# Shaping a nanobody against a VIT domain-containing protein

The target was a VIT domain-containing protein from the Microgenomates group.

Target sequence: MFIKQAVRQEIEVAGDGTITKTVTIDYRNPAPPSNCNLEAGELCLNGLYRDWVRLYVPQGSELIEATGAEIETKVYEDLGKTVFETFYGDQAPLRPEGTKQLTFKYKLPFKLEKGNDYQLLIQKQPGTYNPEYEVILNGQQEIFELTADRQLQLSR

Starting nanobody, numbered sequentially rather than by an antibody scheme: QVQLVESGGRLVQTGGSLRLSCAASGDTFSINTMGWFRQAPGKEREFVAAINWITRAKYYADSVAGRFTISRDNAKNTVALQMNSLKPEDTAIYYCAATNLVDDPVDMDYWGQGTQVTVSS

The two are predicted to dock like this:
């Protein structure tokens, strides 16, 4: 799969401990357009890309807003997590050299006690490119390439 | 294998206080988070509170924030839930729970058998 990803998490912890996250996923198809003739029956391998997107979040998280998807985001429970599921590329597929952005904003089902640091575990999915990852907590930024699972402890 | 044993559940009056305790035994080195859930009759089990074993960060459900306090006794692999200003809607079976996850206090791997808390008017 040639699709490159960049992920941005913005985390806001309110004074009362309420945690709101905005996850943005940028998809890039870096492949050049195919140099092939479909009408002559050639196989065109550098084509349009379509995929399901599933974001696994703590069970009980409440979706506030989702943008960039072609269908309404489904919310369901799986494996002790809440899942935000959508699809892109059916009506506007990700073309060679094209880009697509999906955004999910949601509230976590728990509050953080005052004076505590927010703890974040970012799990790398097997078989993916190493995405560029950006985490922002109340305006403080960290950027890295996600080559393995990563645990961050973020001050408020 | 981790075993969790709760204690302290009983009948209390509205406005009263109660302290629950949970002792962990077995392979406790794999535990990174411990906490409490509850299940009232006819309702789904819901998150109450959790504490991270390493950072000591504490998390609470909206319905109990400010009334309940979770704490850890480092010497005994024990977590406690101090419940103040109890209301009839706090009546439930309270379950101790634990996980090796550090950032998801609502996704638990191990569960106790539960202890009944009843809050009378």
């Amino acid at each position: 799969m040639f699709i490159k990803q960049a992920v941005r998490q913005e985390i806001e912890v309110a004074g009362d401990g309420t945690i709101t996250k905005t996850v943005t996923i940028d998809y890039r198809n870096p492949a050049p357009p195919s140099n092939c003739n479909l009408e002559a029956g050639e196989l065109c391998l550098n084509g349009l890309y379509r995929d399901w997107v599933r974001l696994y979040v703590p069970q009980g998280s409440e979706l506030i807003e989702a943008t960039g998807a072609e269908i309404e985001t489904k919310v369901y429970e799986d494996l002790g997590k809440t899942v935000f599921e959508t699809f892109y590329g059916d009506q506007a597929p990700l073309r060679p050299e094209g880009t697509k952005q999906l955004t999910f904003k949601y509230k976590l089902p728990f509050k953080l006690e005052k004076g505590n640091d927010y703890q974040l575990l970012i799990q790398k999915q097997p078989g993916t490119y190493n995405p560029e990852y950006e985490v922002i907590l109340n305006g403080q930024q960290e950027i890295f390439e996600l080559t393995a699972d990563r645990q961050l402890q973020l001050s408020r | 294998q981790v075993q969790l044993v709760e204690s302290g559940g009983r009948l209390v009056q509205t406005g009263g206080s109660l302290r629950l305790s949970c002792a962990a035994s077995g392979d406790t080195f794999s535990i990174n988070t411990m906490g409490w859930f509850r299940q009232a009759p006819g309702k789904e089990r819901e998150f109450v509170a959790a504490i991270n074993w390493i950072t000591r960060a504490k998390y609470y459900a909206d319905s109990v924030a400010g009334r309940f306090t979770i704490s850890r006794d480092n010497a005994k692999n024990t977590v406690a839930l101090q419940m103040n200003s109890l209301k009839p809607e706090d009546t439930a079976i309270y379950y101790c729970a634990a996980t090796n996850l550090v950032d998801d206090p609502v996704d638990m791997d191990y569960w106790g058998q539960g202890t009944q808390v009843t809050v009378s008017s």

Every statement about binding here rests on calculations from predicted structures, not on measurement.

## CDR2 and CDR3 at the target's loops and strands

The first variant, A57G with D103T, was disfavored by the calculation, so the starting nanobody remained the reference. Binder Ala57 had rested against target Asn116, while binder Asp103 had lain against target Leu120 and Leu121 and hydrogen-bonded to the latter's backbone. The variant could not be placed reliably. Threonine may have failed to reproduce that bond, but neither replacement was tested alone.

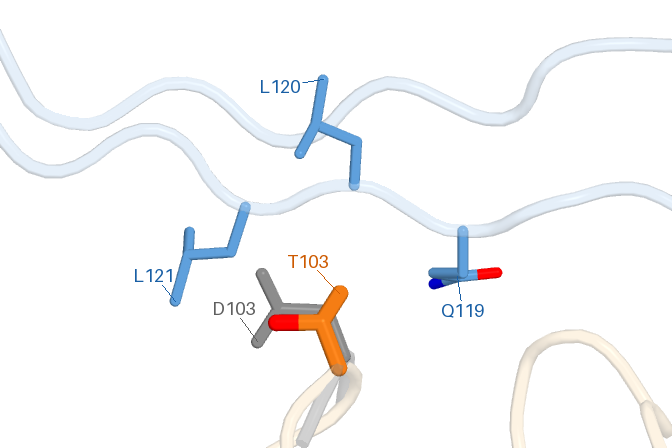
D103T overlaid on the reference pose, with the old side chain gray, the new one orange, and target Gln119, Leu120 and Leu121 blue. Throughout, dashed lines are the polar contacts of just the one model drawn; the text follows the consensus of the predictions, so the two can differ.

R56G, in CDR2, was predicted to boost binding and became the reference. Arginine and glycine both only grazed target Asn116, so the contacts did not explain the gain. Shedding a bulky, charged side chain may have let the loop settle more easily.

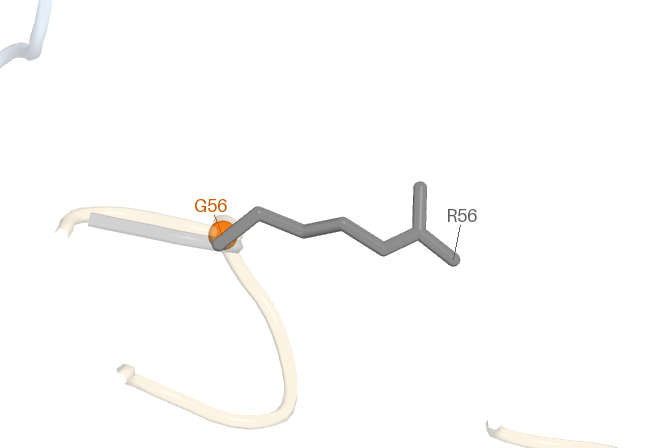
R56G, with no target residue near enough to draw.

Combining I31V, L101N, V102I and D107A left predicted affinity about the same, and none was kept. Binder position 31, in CDR1, made no lasting contact either way. In CDR3, Asn101 lost leucine's faint touch on target Lys81, and Ile102 retained target Gln151 but not Leu121. Binder Ala107 gave up a salt bridge to target Lys81, suggesting that this charge pair was dispensable.

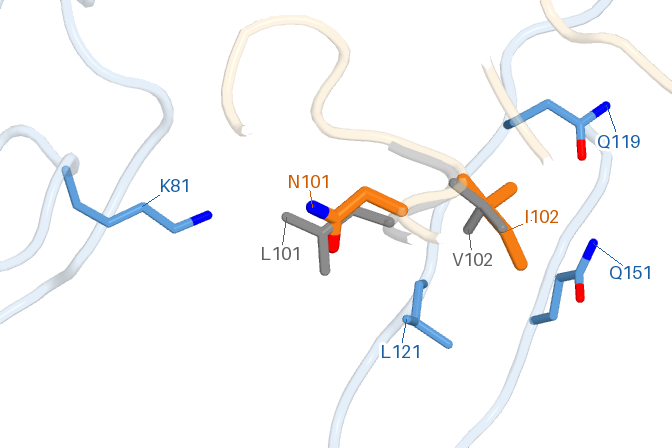
V102I and L101N beside target Lys81, Gln119, Leu121 and Gln151.

With K58R and P105K, predicted affinity was far lower, and the reference stood. Binder Lys58 had made backbone hydrogen bonds with target Glu113 and Asn116, and binder Pro105 had pressed against target Phe110. No dependable pose emerged. Trading a rigid, nonpolar ring for a flexible charge beside phenylalanine was plausibly the harsher change, though the two were not separated.

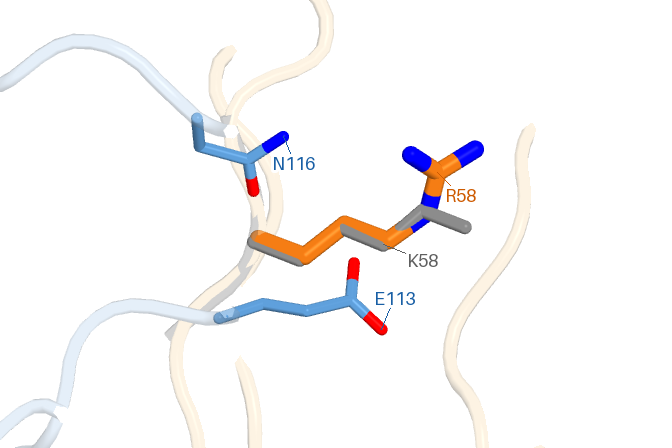
K58R overlaid on the reference pose near target Glu113 and Asn116.

The calculation was indifferent to F29S with L101E, and the pair was dropped. Binder position 29, in CDR1, had no stable contact before or after. In CDR3, Glu101 merely brushed target Lys81, as leucine had, despite its complementary charge.

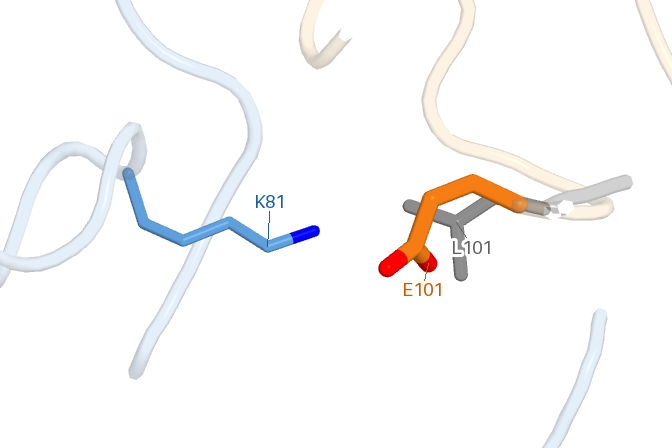
L101E beside target Lys81.

## Around target Phe110 and Lys81

Y59L with D104I was strongly disfavored by the calculation and was discarded. Binder Tyr59 had nestled against target Phe110 and Leu112, while binder Asp104 had touched target Pro58 and formed a salt bridge with target Lys81. Losing the aromatic ring, the charge or both could explain why the variant found no convincing placement.

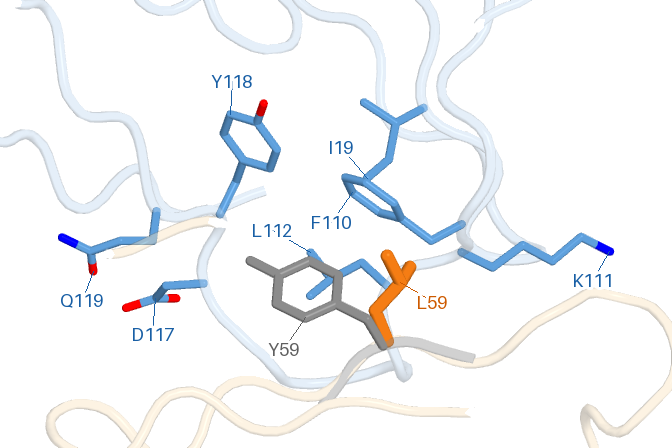
Y59L overlaid on the reference pose among target residues including Ile19, Phe110 and Leu112.

Predicted affinity was higher with W53L, N100S, V102I and D107N, and all four entered the reference. Binder positions 53 and 100 had no persistent contacts in either form, and binder Ile102 met target Leu121 and Gln151 just as valine had. Neutral Asn107 in the binder lay against target Gly80 instead of pairing with target Lys81. That salt bridge again seemed unnecessary, but the contacts revealed no clear source of the gain.

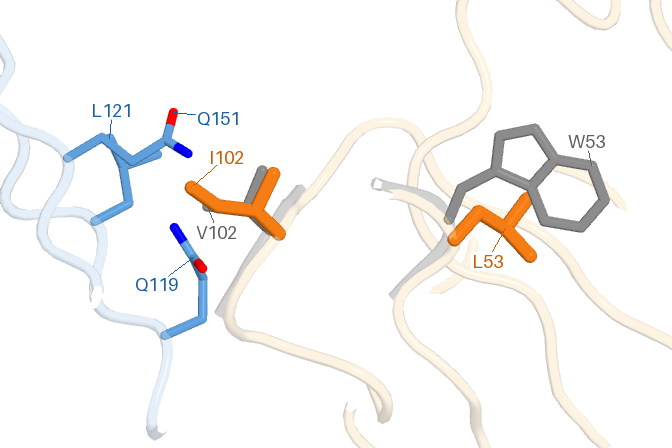
V102I and W53L with target Gln119, Leu121 and Gln151.

Together, T55H, I102H, D104M and P105Y were predicted to diminish binding sharply and were not adopted. Binder Thr55 had touched target Gln119, and the three CDR3 residues had covered target Leu121, Gln151, Pro58, Lys81 and Phe110. The variant had no trustworthy pose. Removing the charge of binder Asp104 and the rigidity of Pro105 may have unsettled CDR3, although any of the four replacements could have contributed.

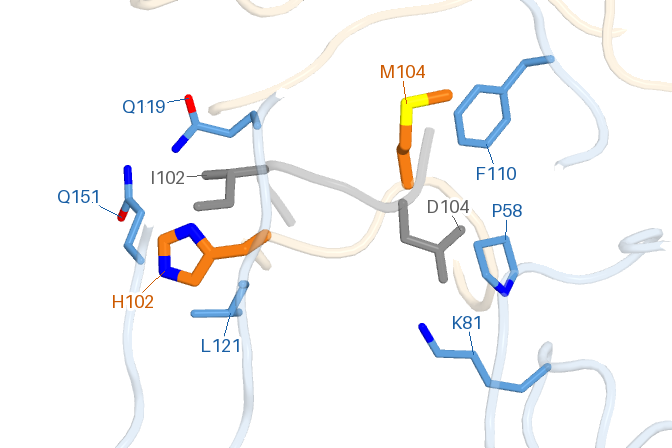
I102H and D104M overlaid on the reference pose near target Pro58, Lys81, Phe110, Leu121 and Gln151.

## The target's glutamines and the CDR3 contacts

The calculation favored T55K, T99S and L101E, which were carried forward together. The longer Lys55 in CDR2 kept target Gln119 and also reached target Gln153. Binder position 99 still lacked a stable contact, and binder Glu101 lightly touched target Lys81. Elsewhere, framework Tyr60 gained a hydrogen bond to target Glu113, while binder Ala57, Val106 and Asn107 lost their packing against target Asn116, Pro109 and Gly80, respectively. Lysine's reach across two polar side chains may have helped, but its effect was not isolated.

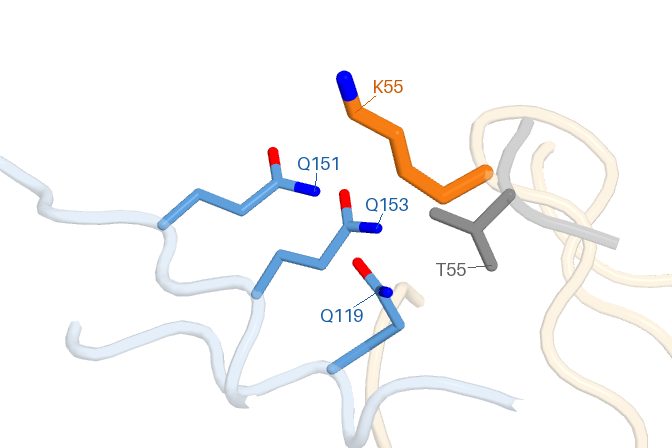
T55K beside target Gln119, Gln151 and Gln153.

N107A alone made no appreciable difference to predicted affinity, so asparagine stayed. Binder Asn107 had by then only skimmed target Gly80 and Lys81, and alanine held no contact. This side chain apparently contributed little.

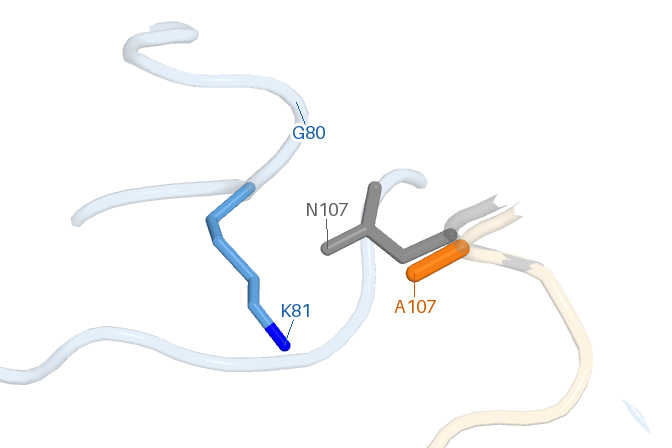
N107A beside target Gly80 and Lys81.

A variant carrying G56S, I102V and D104R had much lower predicted affinity and was set aside. Binder Gly56 had grazed target Asn116, and binder Ile102 had contacted target Gln151, but the new contacts could not be modelled with confidence. Valine had already served at position 102, which made D104R a likelier cause: it put a positive charge where aspartate had paired with target Lys81. A cost from losing the flexible glycine also remained possible.

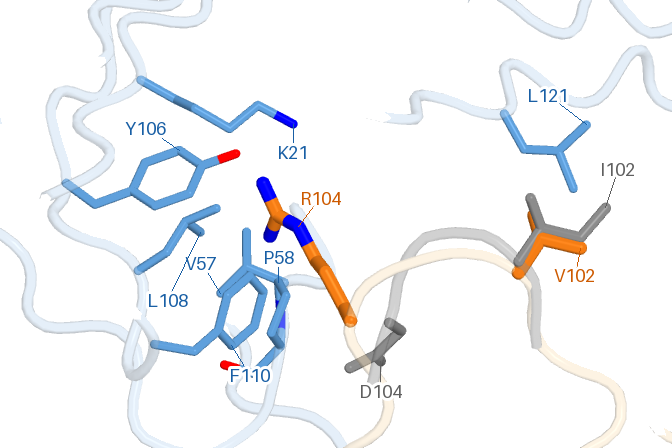
I102V and D104R overlaid on the reference pose among target residues including Lys21, Pro58, Phe110 and Leu121.

## CDR2 along target Gln119 and the hydrophobic patch

N52L with I54L was predicted to boost binding, giving a new reference. Binder Leu52 packed against target Gln119, which asparagine had scarcely reached, and binder Leu54 came into light contact with target Gln119 and Gln151. Binder Ala57 gained packing and a backbone hydrogen bond with the same Gln119, and binder Tyr59 added target Ile19. The two leucines seemed to seat CDR2 more closely as a whole.

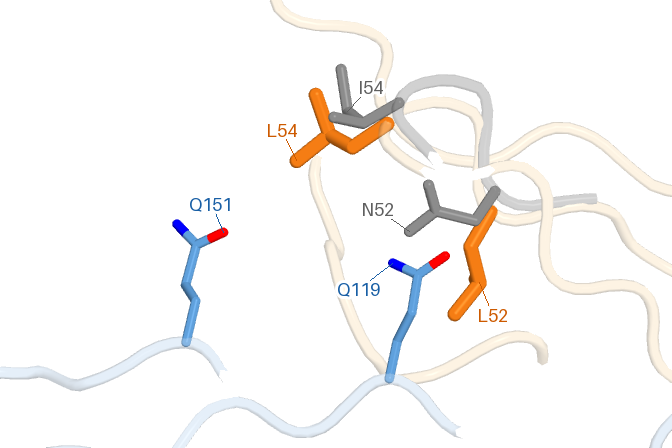
N52L and I54L beside target Gln119 and Gln151.

Predicted affinity fell steeply with Y59Q and D103L, and neither was retained. Binder Tyr59 had covered the hydrophobic patch of target Ile19, Phe110 and Leu112, a poor match for polar glutamine. Leucine at binder position 103 had no side-chain group to hydrogen-bond with the backbone of target Leu121. Either loss could account for the absence of a reliable pose.

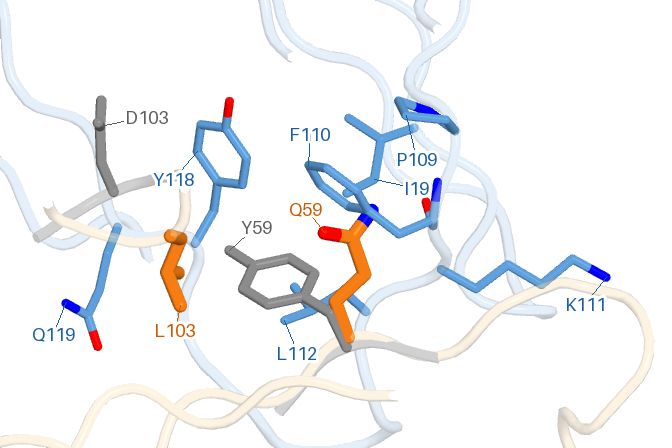
D103L and Y59Q overlaid on the reference pose near target Ile19, Phe110, Leu112 and Gln119.

K55R with A57P was disfavored by the calculation, leaving the reference unchanged. Binder Arg55 hydrogen-bonded to target Gln153 but left target Gln119. Binder Pro57, which lacks a backbone NH, lost alanine's hydrogen bond to that glutamine and made only glancing contacts. Although binder Asp103 gained packing on target Gln119, CDR3 lost two interactions present in the reference: Glu101's salt bridge to target Lys81 and Ile102's backbone hydrogen bond to target Gln119.

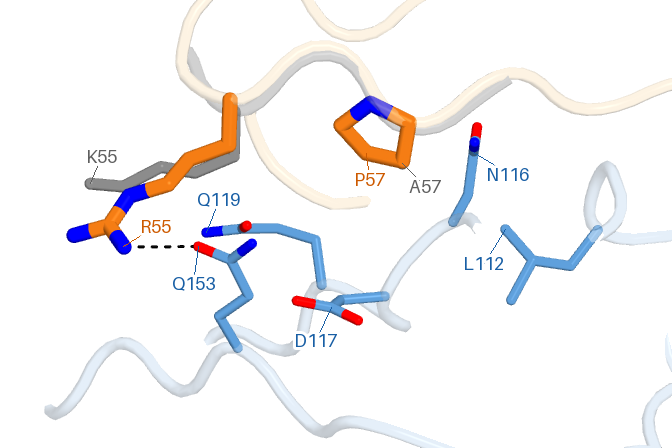
A57P and K55R with target Leu112, Asn116, Asp117, Gln119 and Gln153.

On its own, Y59T was predicted to diminish binding greatly, and tyrosine was kept. No credible placement was found, probably because threonine was too short to span target Ile19, Phe110 and Leu112. This isolated the importance of binder Tyr59 and agreed with the paired variants that had put leucine or glutamine there.

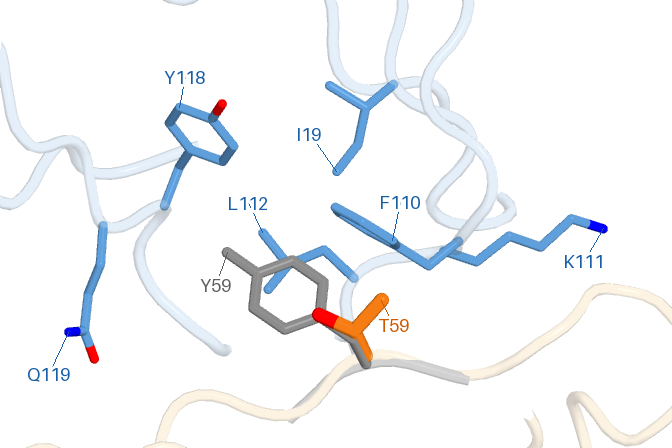
Y59T overlaid on the reference pose among target residues including Ile19, Phe110 and Leu112.

A57V lowered predicted affinity and was not taken up. Binder Val57 lay against target Asn116 instead of bonding to target Gln119. Binder Lys55 and Ile102 also lost their interactions with that glutamine, and binder Glu101 lost its salt bridge. As in the proline variant, extra bulk at position 57 appeared to disturb both loops.

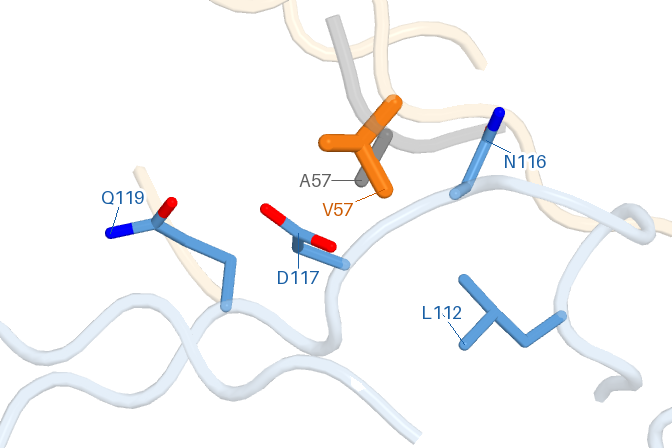
A57V beside target Leu112, Asn116, Asp117 and Gln119.

## The whole interface

The best design carried N52L, W53L, I54L, T55K and R56G in CDR2, with T99S, N100S, L101E, V102I and D107N in CDR3. Its predicted affinity was far higher than the starting nanobody's, and its interface was modelled with confidence.

Final sequence: QVQLVESGGRLVQTGGSLRLSCAASGDTFSINTMGWFRQAPGKEREFVAAILLLKGAKYYADSVAGRFTISRDNAKNTVALQMNSLKPEDTAIYYCAASSEIDDPVNMDYWGQGTQVTVSS

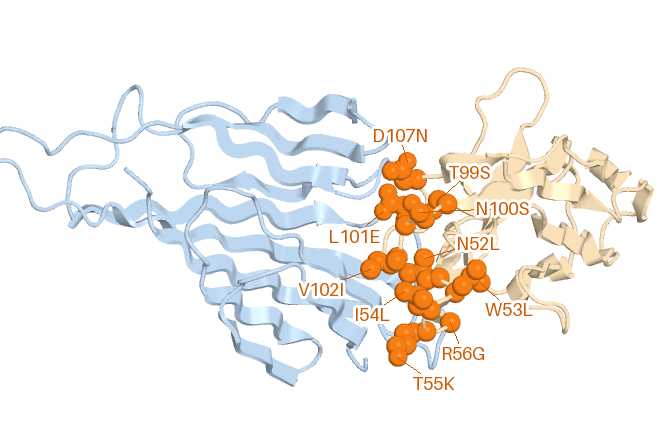
The whole final complex, with the target pale blue, the binder pale orange and side chains that differ from the start as orange spheres.

The predictions favored a binder that covered the hydrophobic patch around target Phe110. Aromatic Tyr59 was the binder's clearest requirement, accompanied by nonpolar Phe47, Pro105 and Val106. Along target Gln119, the favored CDR2 had small Gly56 and Ala57 making backbone hydrogen bonds, with Leu52 and Lys55 packing alongside. Binder Lys58 and Tyr60 paired with the target's backbone at Glu113 and Lys111, and binder Asp62 formed a salt bridge with target Lys107.

In CDR3, the predictions favored keeping Asp103 at the backbone of target Leu121 and Asp104 at target Lys81, although that evidence came from combined replacements. Glu101 offered the same lysine another acidic partner, binder position 102 accepted valine or isoleucine, and position 107 needed no charge. The calculations argued against replacing binder Tyr59 with smaller side chains, enlarging Ala57, or making combinations that removed Asp103, Asp104 or Pro105.